User: A phenylalanine near the C-terminal end of the target, the preprotein translocase subunit SecB from Micrococcales, lies beside an exposed strand edge. A 69-residue minibinder is modelled against this site.

Target: MLSEPSADVRELVQGAQLDKVFCRLASVELLDEEREGGESPLLAGLTIGRRKGAPDDQTRDFRITLDLAAHLPSADLRTVFVAQYSAPVDLGDLLTDEIITEYANHVAVMTLLPYIRESLADLGRRVGVDFTLPILQRGQMMFETPDPGTAPPS

Starting binder: EEWDWLRFFLVMRLGKGGLVFHYVAPIRYKDSDELTEEQAEEVLEQVTDPKAKEDLKEWFEMKLRQQRR

The predicted pose of the binder on its target:
Amino acid sequence: MLSEPSADVRELVQGAQLDKVFCRLASVELLDEEREGGESPLLAGLTIGRRKGAPDDQTRDFRITLDLAAHLPSADLRTVFVAQYSAPVDLGDLLTDEIITEYANHVAVMTLLPYIRESLADLGRRVGVDFTLPILQRGQMMFETPDPGTAPPS
Amino acid sequence: EEWDWLRFFLVMRLGKGGLVFHYVAPIRYKDSDELTEEQAEEVLEQVTDPKAKEDLKEWFEMKLRQQRR
Repeated sequence: MLSEPSADVRELVQGAQLDKVFCRLASVELLDEEREGGESPLLAGLTIGRRKGAPDDQTRDFRITLDLAAHLPSADLRTVFVAQYSAPVDLGDLLTDEIITEYANHVAVMTLLPYIRESLADLGRRVGVDFTLPILQRGQMMFETPDPGTAPPS
Repeated sequence: EEWDWLRFFLVMRLGKGGLVFHYVAPIRYKDSDELTEEQAEEVLEQVTDPKAKEDLKEWFEMKLRQQRR
């Protein structure tokens, strides 16, 4: 499912530095009435961003934000974490939508999931709900950019 | 201080055996990290599975409420 990282992503891994990880939002709400049973939705939003920089900046900054919500039978949990990276300016040409998204799939999501797992577990404990995000293998939570120019079939 | 943003949404379901189902609905926001009602509707129009659409709709309503605070 998830292929090996491209040469461009490997180069970005070598040159980019994780500057900070932080939580933007954490919320928990206990429901008045339990939802009917079955499977609970897990909803993920990934946001990638590039800082619009001046030509003389020393680095090119980018962010990966993972917003995850669990709508459980008795509670709604949500947590939002940001990983902020900087790359040397000579790698700036690598900071395309496609390469940053591939970087997120291979690296940043896996970096953020332990923070998110602990955050969701802690939020659940606050309202008496035991929730542990399952261990996700690389490639199970995967985001794909739209194909900008898939060649037509011959 | 300005950022160029690209956003994706994924729906999964957690059952006894782990993740059961998922969807991806990429959209692009320019110059803002906030979801608008128009963008939410655009994403929902891409989703054909009624369960996934309902789950996403509920989530987007939550996100929009929390943004206003």

How should I read the results?

Advisor: All structures and outcomes are computed predictions, and real binding may differ. Replacements are in the binder, and each candidate is compared with the template, the best design so far.

User: Binder Leu10 packs on that phenylalanine, target Phe143. Asp33 forms a salt bridge with target Arg24, and Leu56 grazes target Leu43. What's the verdict on L10M/D33E/L56M?

Advisor: Neutral: predicted binding is about the same, and the template stays. Met10 adds target Met141, while Glu33 loses the bridge. These may offset each other.

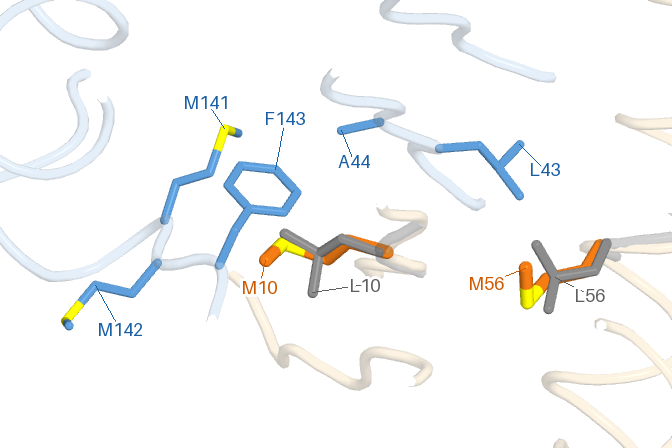
L10M and L56M near target Leu43, Met141 and Phe143, with old side chains gray, new ones orange and target residues blue. The close-ups each come from a single predicted structure, whose polar contacts are dashed; the text counts only contacts that most of the models share.

User: Binder Leu14 packs on target Leu42 and Pro134, while Val24 and Leu56 hardly reach the target. Does L14Y/V24T/L56F lose predicted affinity?

Advisor: Yes, a great deal, and the complex has no reliable pose. Larger rings may crowd the interface, but no contacts are available to test that.

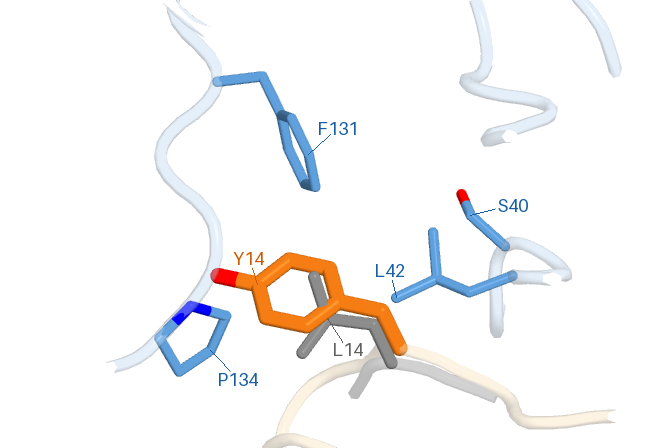
L14Y with target Ser40, Leu42, Phe131 and Pro134.

User: Binder Glu1 brushes target Arg51, and Asp55 rests on target Pro41. How does E1L/D55N affect the bound state?

Advisor: It is predicted to be strongly destabilised. Leu1 has no lasting contact, and Asn55 still meets Pro41. Losing two negative charges may matter, but the contacts explain little.

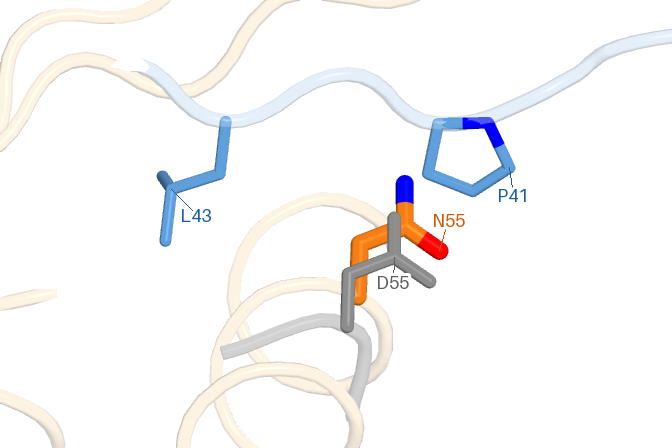
D55N with target Pro41 and Leu43.

User: Binder Phe8 sits against target Leu46, Thr101, Phe143, Glu144 and Thr145. Glu58 pairs with target Arg35 and touches His71. Does F8Y/E58A outperform the template?

Advisor: No, predicted performance is on par, so the template stands. Tyr8 keeps the packing and hydrogen-bonds to Thr101, while Ala58 gives up the salt bridge. The pocket seems to accept either ring.

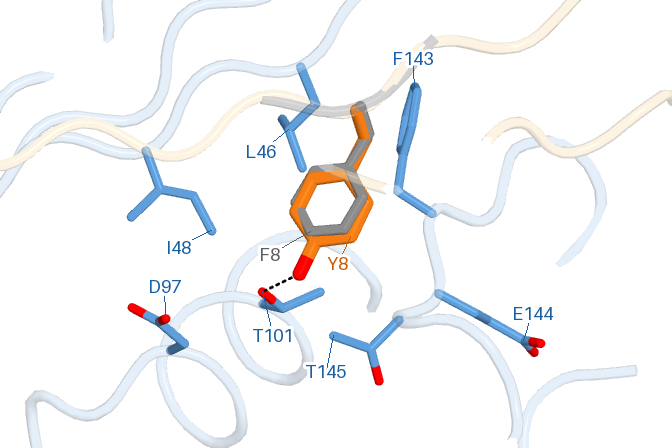
F8Y with target Leu46, Thr101 and Phe143.

User: On the binder's helix, Trp59 covers target Leu43, Ala44, Asp67, Ala69 and His71. Gln66 hydrogen-bonds to target Ser27 and Arg78. What's the verdict on W59F/Q66H?

Advisor: Favourable: predicted binding improves, and this becomes the template. Phe59 keeps all those partners except His71, which binder Met62 picks up. His66 retains a bond to Arg78 and packs against it and target Leu25. The helix may sit more snugly, though either replacement could be responsible.

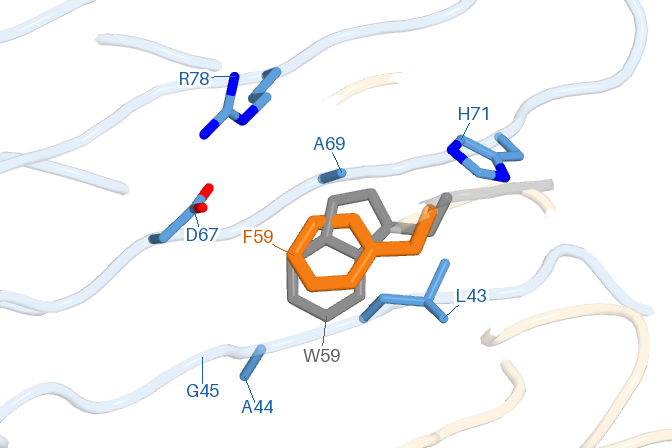
W59F with target Leu43, Ala44, Asp67, Ala69 and His71.

User: Binder Phe8 now also reaches target Ile48, and Leu10 lies on target Met141 and Phe143. Does F8L/L10G lose predicted affinity?

Advisor: Yes, affinity is expected to fall. Both backbone hydrogen bonds survive, but Leu8 misses target Ile48 and Glu144, and Gly10 has no side chain to pack. Thinner hydrophobic cover around Phe143 is a likely cause.

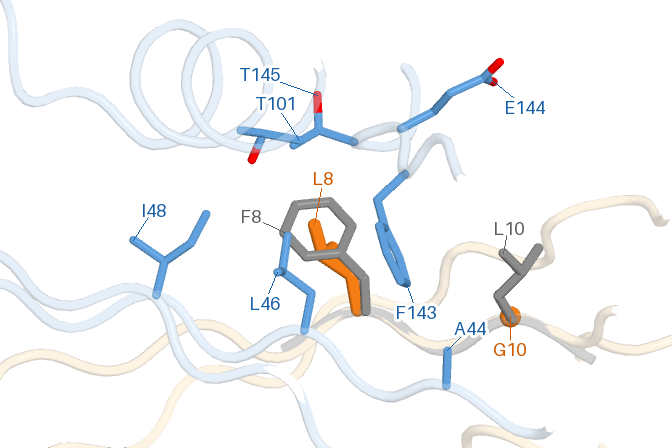
F8L and L10G with target Ala44, Leu46, Ile48 and Phe143.

User: Binder Tyr23 packs on target Phe143 and Glu144, bonding to the latter's backbone. Glu1 is by target Arg51, and Asp55 by Pro41. What does E1S/Y23S/D55A do to the bound state?

Advisor: The prediction is a large destabilisation. Neither serine holds a contact, while Ala55 stays on Pro41. As with E1L/D55N, the same two acids disappear, so the lost ring need not be the cause.

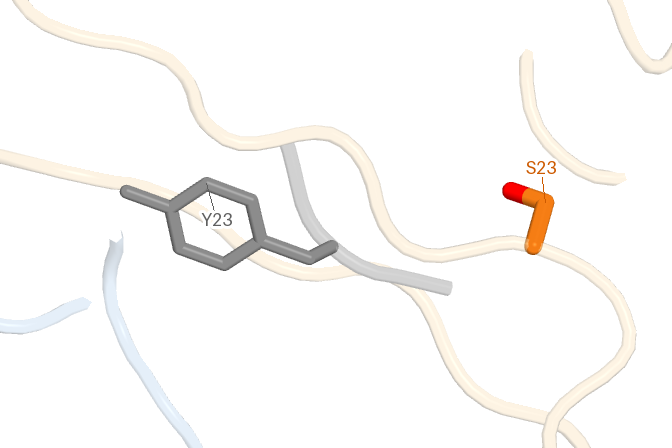
Y23S, with the old binder laid onto the new pose and no target residue near enough to draw.

User: Binder Phe8 fills its pocket, Arg13 lies against target Glu39, and Gly15 skims target Gly38 and Glu39. Does F8E/R13Q/G15D beat the template?

Advisor: No, it is predicted to underperform badly. Glu8 bonds to target Glu144's backbone but loses most of the packing, Gln13 shifts to target Pro41, and Asp15 sits near the like-charged Glu39. Charge in a hydrophobic pocket and repulsion could both contribute.

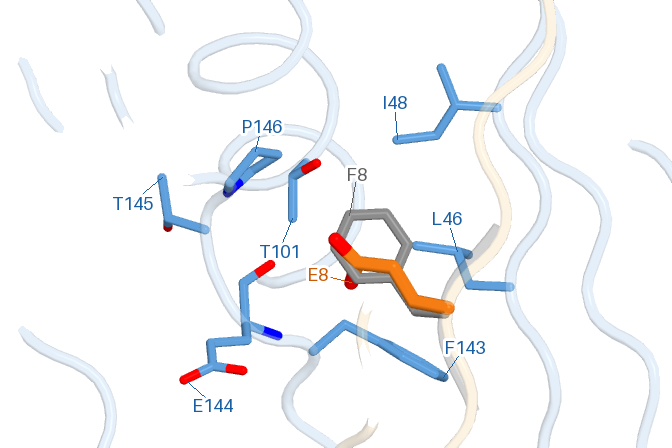
F8E with target Leu46, Ile48, Phe143 and Glu144.

User: Binder Arg28 bridges to target Asp97, though close to Arg50. Arg13 touches target Glu39, and Glu58 pairs with target Arg35. What's the verdict on R13K/R28F/E58Q?

Advisor: Unfavourable, with weaker predicted binding. Lys13 only grazes target Leu42, Phe28 finds no steady partner, and Gln58 bonds to target His71. Since the earlier E58A candidate holds level without its bridge, the lost arginines look more suspect.

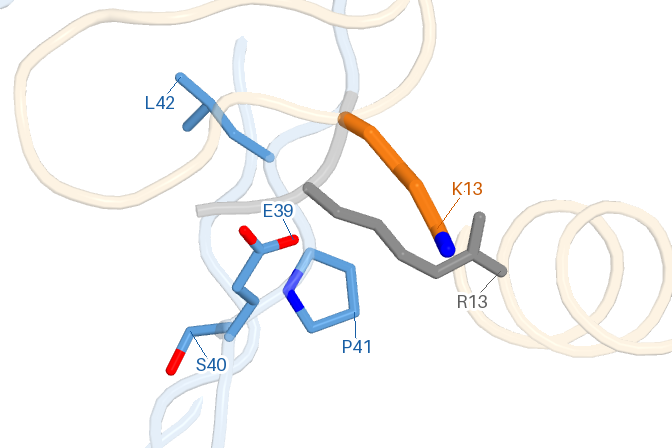
R13K with target Glu39, Ser40, Pro41 and Leu42.

User: Binder Tyr23 leans on target Phe143 and Glu144, and Glu58 on target Arg35 and His71. Does Y23S/E58R lose predicted affinity?

Advisor: No, modelled affinity is preserved, and the template is unchanged. Ser23 scarcely reaches Glu144, and Arg58 keeps His71 while facing Arg35's like charge. Neither the ring nor the salt bridge appears essential.

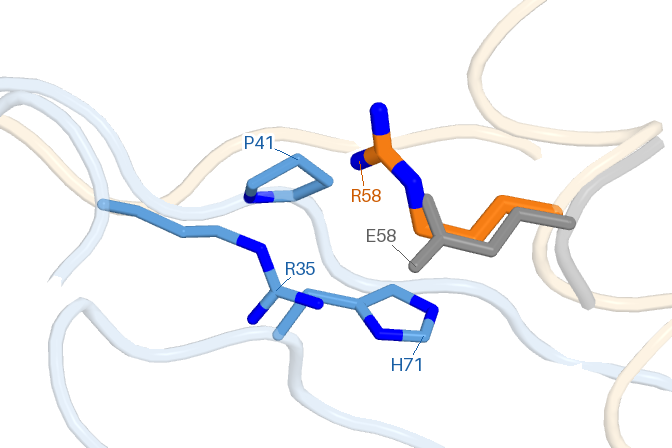
E58R with target Arg35, Pro41 and His71.

User: Binder Trp5 lies over target Thr47, Ile48 and Gly49, and Leu10 over target Met141 and Phe143. How would you characterise the bound state with W5F/L10G?

Advisor: Essentially unaltered in the prediction, so the template stays. Phe5 keeps Thr47 and Gly49, and Gly10 keeps its backbone bond to target Ala44. That points to F8L in the earlier F8L/L10G loss, although new contacts, such as binder Phe21 on Met141, may compensate here.

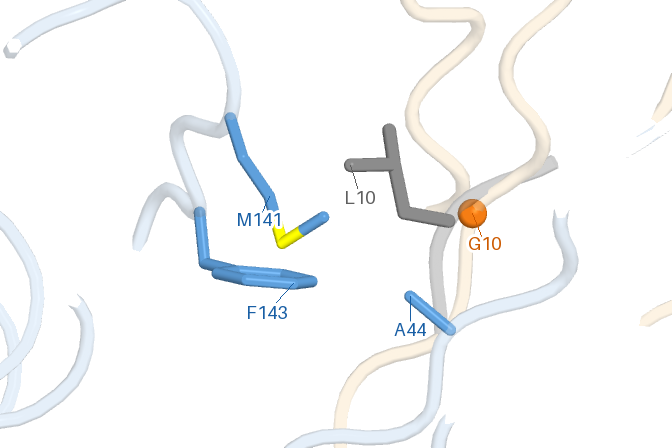
L10G with target Ala44, Met141 and Phe143.

User: Binder Met12 packs on target Leu42 and Met141, and Tyr23 on target Phe143 and Glu144. Is M12Y/Y23V ahead of the template?

Advisor: No, they are predicted to be level, and the template remains. Tyr12 keeps the packing and bonds to the backbone of target Gln140 and Met142, while Val23 loses touch. Position 12 apparently has room for a ring.

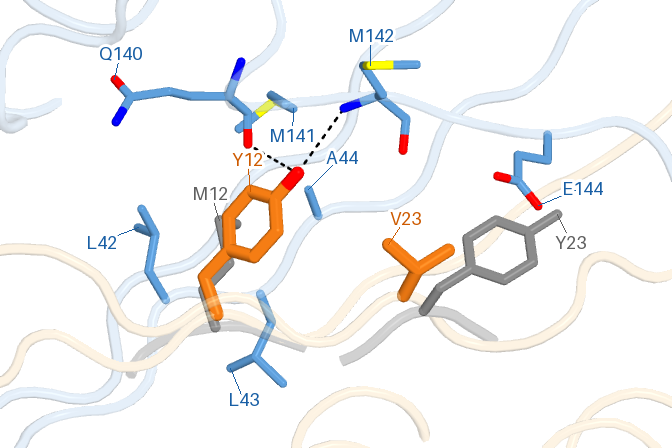
M12Y and Y23V with target Leu42, Gln140, Met141, Met142 and Glu144.

User: Binder Phe9 covers target Gly45, and Arg28 pairs with target Asp97. What's the verdict on F9I/R28Y?

Advisor: Unfavourable: computed binding weakens. Ile9 barely reaches Gly45, and Tyr28 trades the bridge for target Pro152. Both candidates with a ring at 28 fall behind, suggesting that the bridge helps, though neither isolates it.

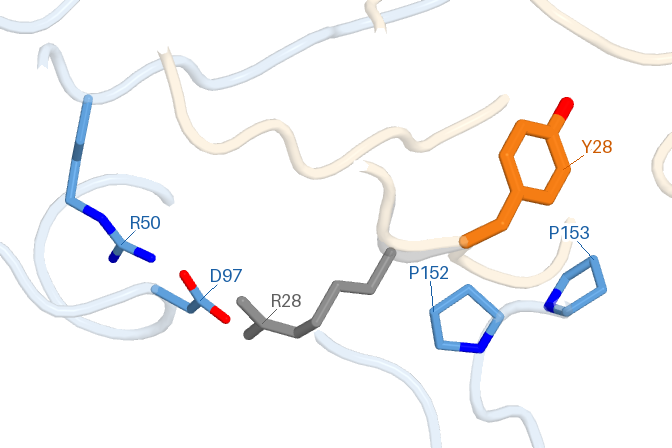
R28Y with target Arg50, Asp97, Pro152 and Pro153.

User: Binder Asp33 bridges to target Arg24, Asp55 touches target Pro41, and Phe59 covers target Leu43, Ala44, Asp67 and Ala69. Does D33S/D55E/F59Y lose predicted affinity?

Advisor: Yes, the expected loss is large. Ser33 loses contact, Glu55 stays on Pro41, and Tyr59 bonds to Asp67 but leaves Ala44. The hydroxyl may shift the ring, or the missing acid at 33 may matter.

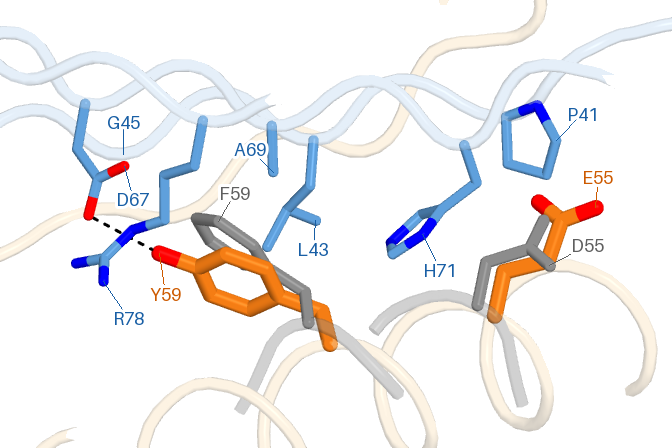
F59Y and D55E with target Pro41, Leu43, Asp67 and Ala69.

User: Binder His66 meets target Leu25 and Arg78, and Asp33 meets target Arg24. What is the impact of D33S/H66N on the bound state?

Advisor: It is sharply destabilised in the model. Ser33 again has no partner, and Asn66 only brushes Arg78. Both D33S candidates fall far, whereas the D33E candidate holds without the bridge, so the charge itself may count. Losing the histidine's packing could also contribute.

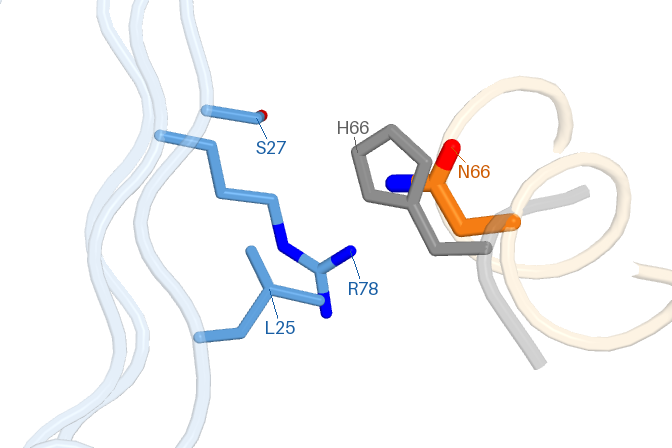
H66N with target Leu25, Ser27 and Arg78.

User: Binder Tyr23 touches target Phe143 and Glu144, and Pro26 skims Glu144 and Thr145. Lys63 bridges to target Asp67 but lies against Arg78. Does Y23S/P26S/K63I outperform the template?

Advisor: Yes, it is predicted to, and it becomes the template. Ser23 has no stable contact, Ser26 grazes target Pro146, and Ile63 packs on Arg78. Removing a positive charge beside that arginine may outweigh the lost bridge, but the three replacements share the credit.

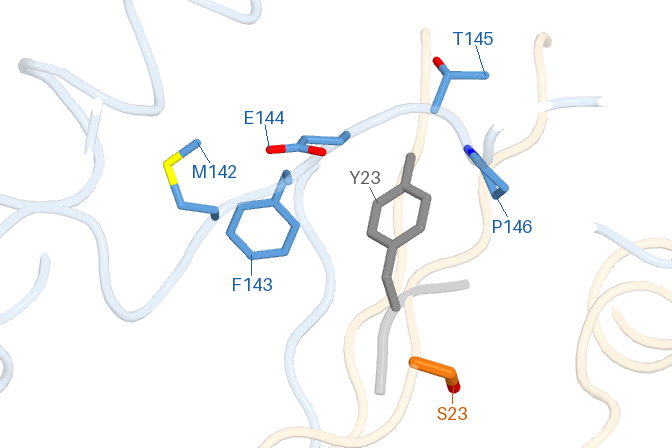
Y23S with target Met142, Phe143, Glu144, Thr145 and Pro146.

User: Binder Asp55 rests on target Pro41, and Glu58 now hardly touches target His71. What's the verdict on D55A/E58R?

Advisor: Neutral: predicted binding is about unchanged, so the template stays. Ala55 adds target Leu43, and Arg58 bridges to target Asp76 while nearing Arg35. With D55A tolerated here, the earlier losses involving Glu1 more plausibly trace to that residue.

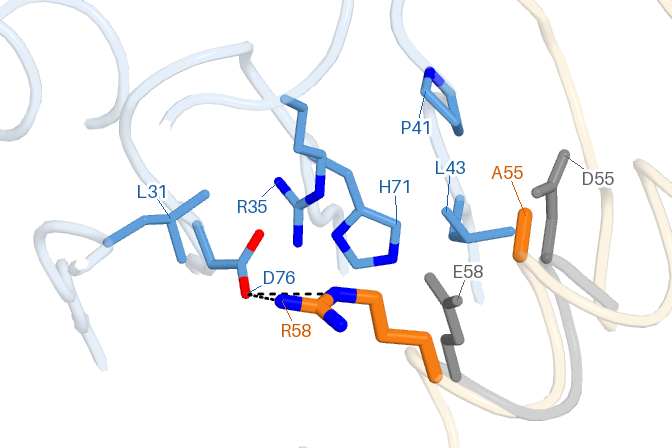
E58R and D55A with target Arg35, Pro41, Leu43, His71 and Asp76.

User: Which design is best overall, and what does this target want?

Advisor: The best carries Y23S/P26S/W59F/K63I/Q66H. It has a confidently modelled interface and is predicted to bind far better than the start.

Final binder: EEWDWLRFFLVMRLGKGGLVFHSVASIRYKDSDELTEEQAEEVLEQVTDPKAKEDLKEFFEMILRHQRR

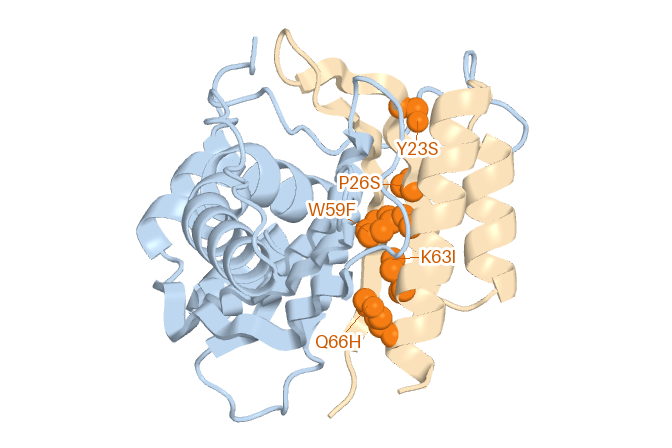
The whole final complex, with the target pale blue, the binder pale orange and side chains that differ from the start as orange spheres.

The predictions favor a binder strand whose even positions from 2 to 14 hydrogen-bond along the target's backbone from Lys52 to Ser40. They favor an aromatic ring at binder position 8 against target Phe143, hydrophobic bulk at 12, and keeping Phe9 and Leu14. On the helix, they favor Phe59 over target Leu43 and Ala69, with uncharged Ile63 and His66 against target Arg78.

Around the rim, they favor acids at binder positions 1 and 33, near target Arg51 and Arg24, and Arg28 facing target Asp97. Positions 10, 23 and 58 look tolerant. They disfavor shrinking or charging position 8, placing an acid beside target Glu39, and removing those rim charges. Because the replacements come in groups, each single-position preference remains an inference.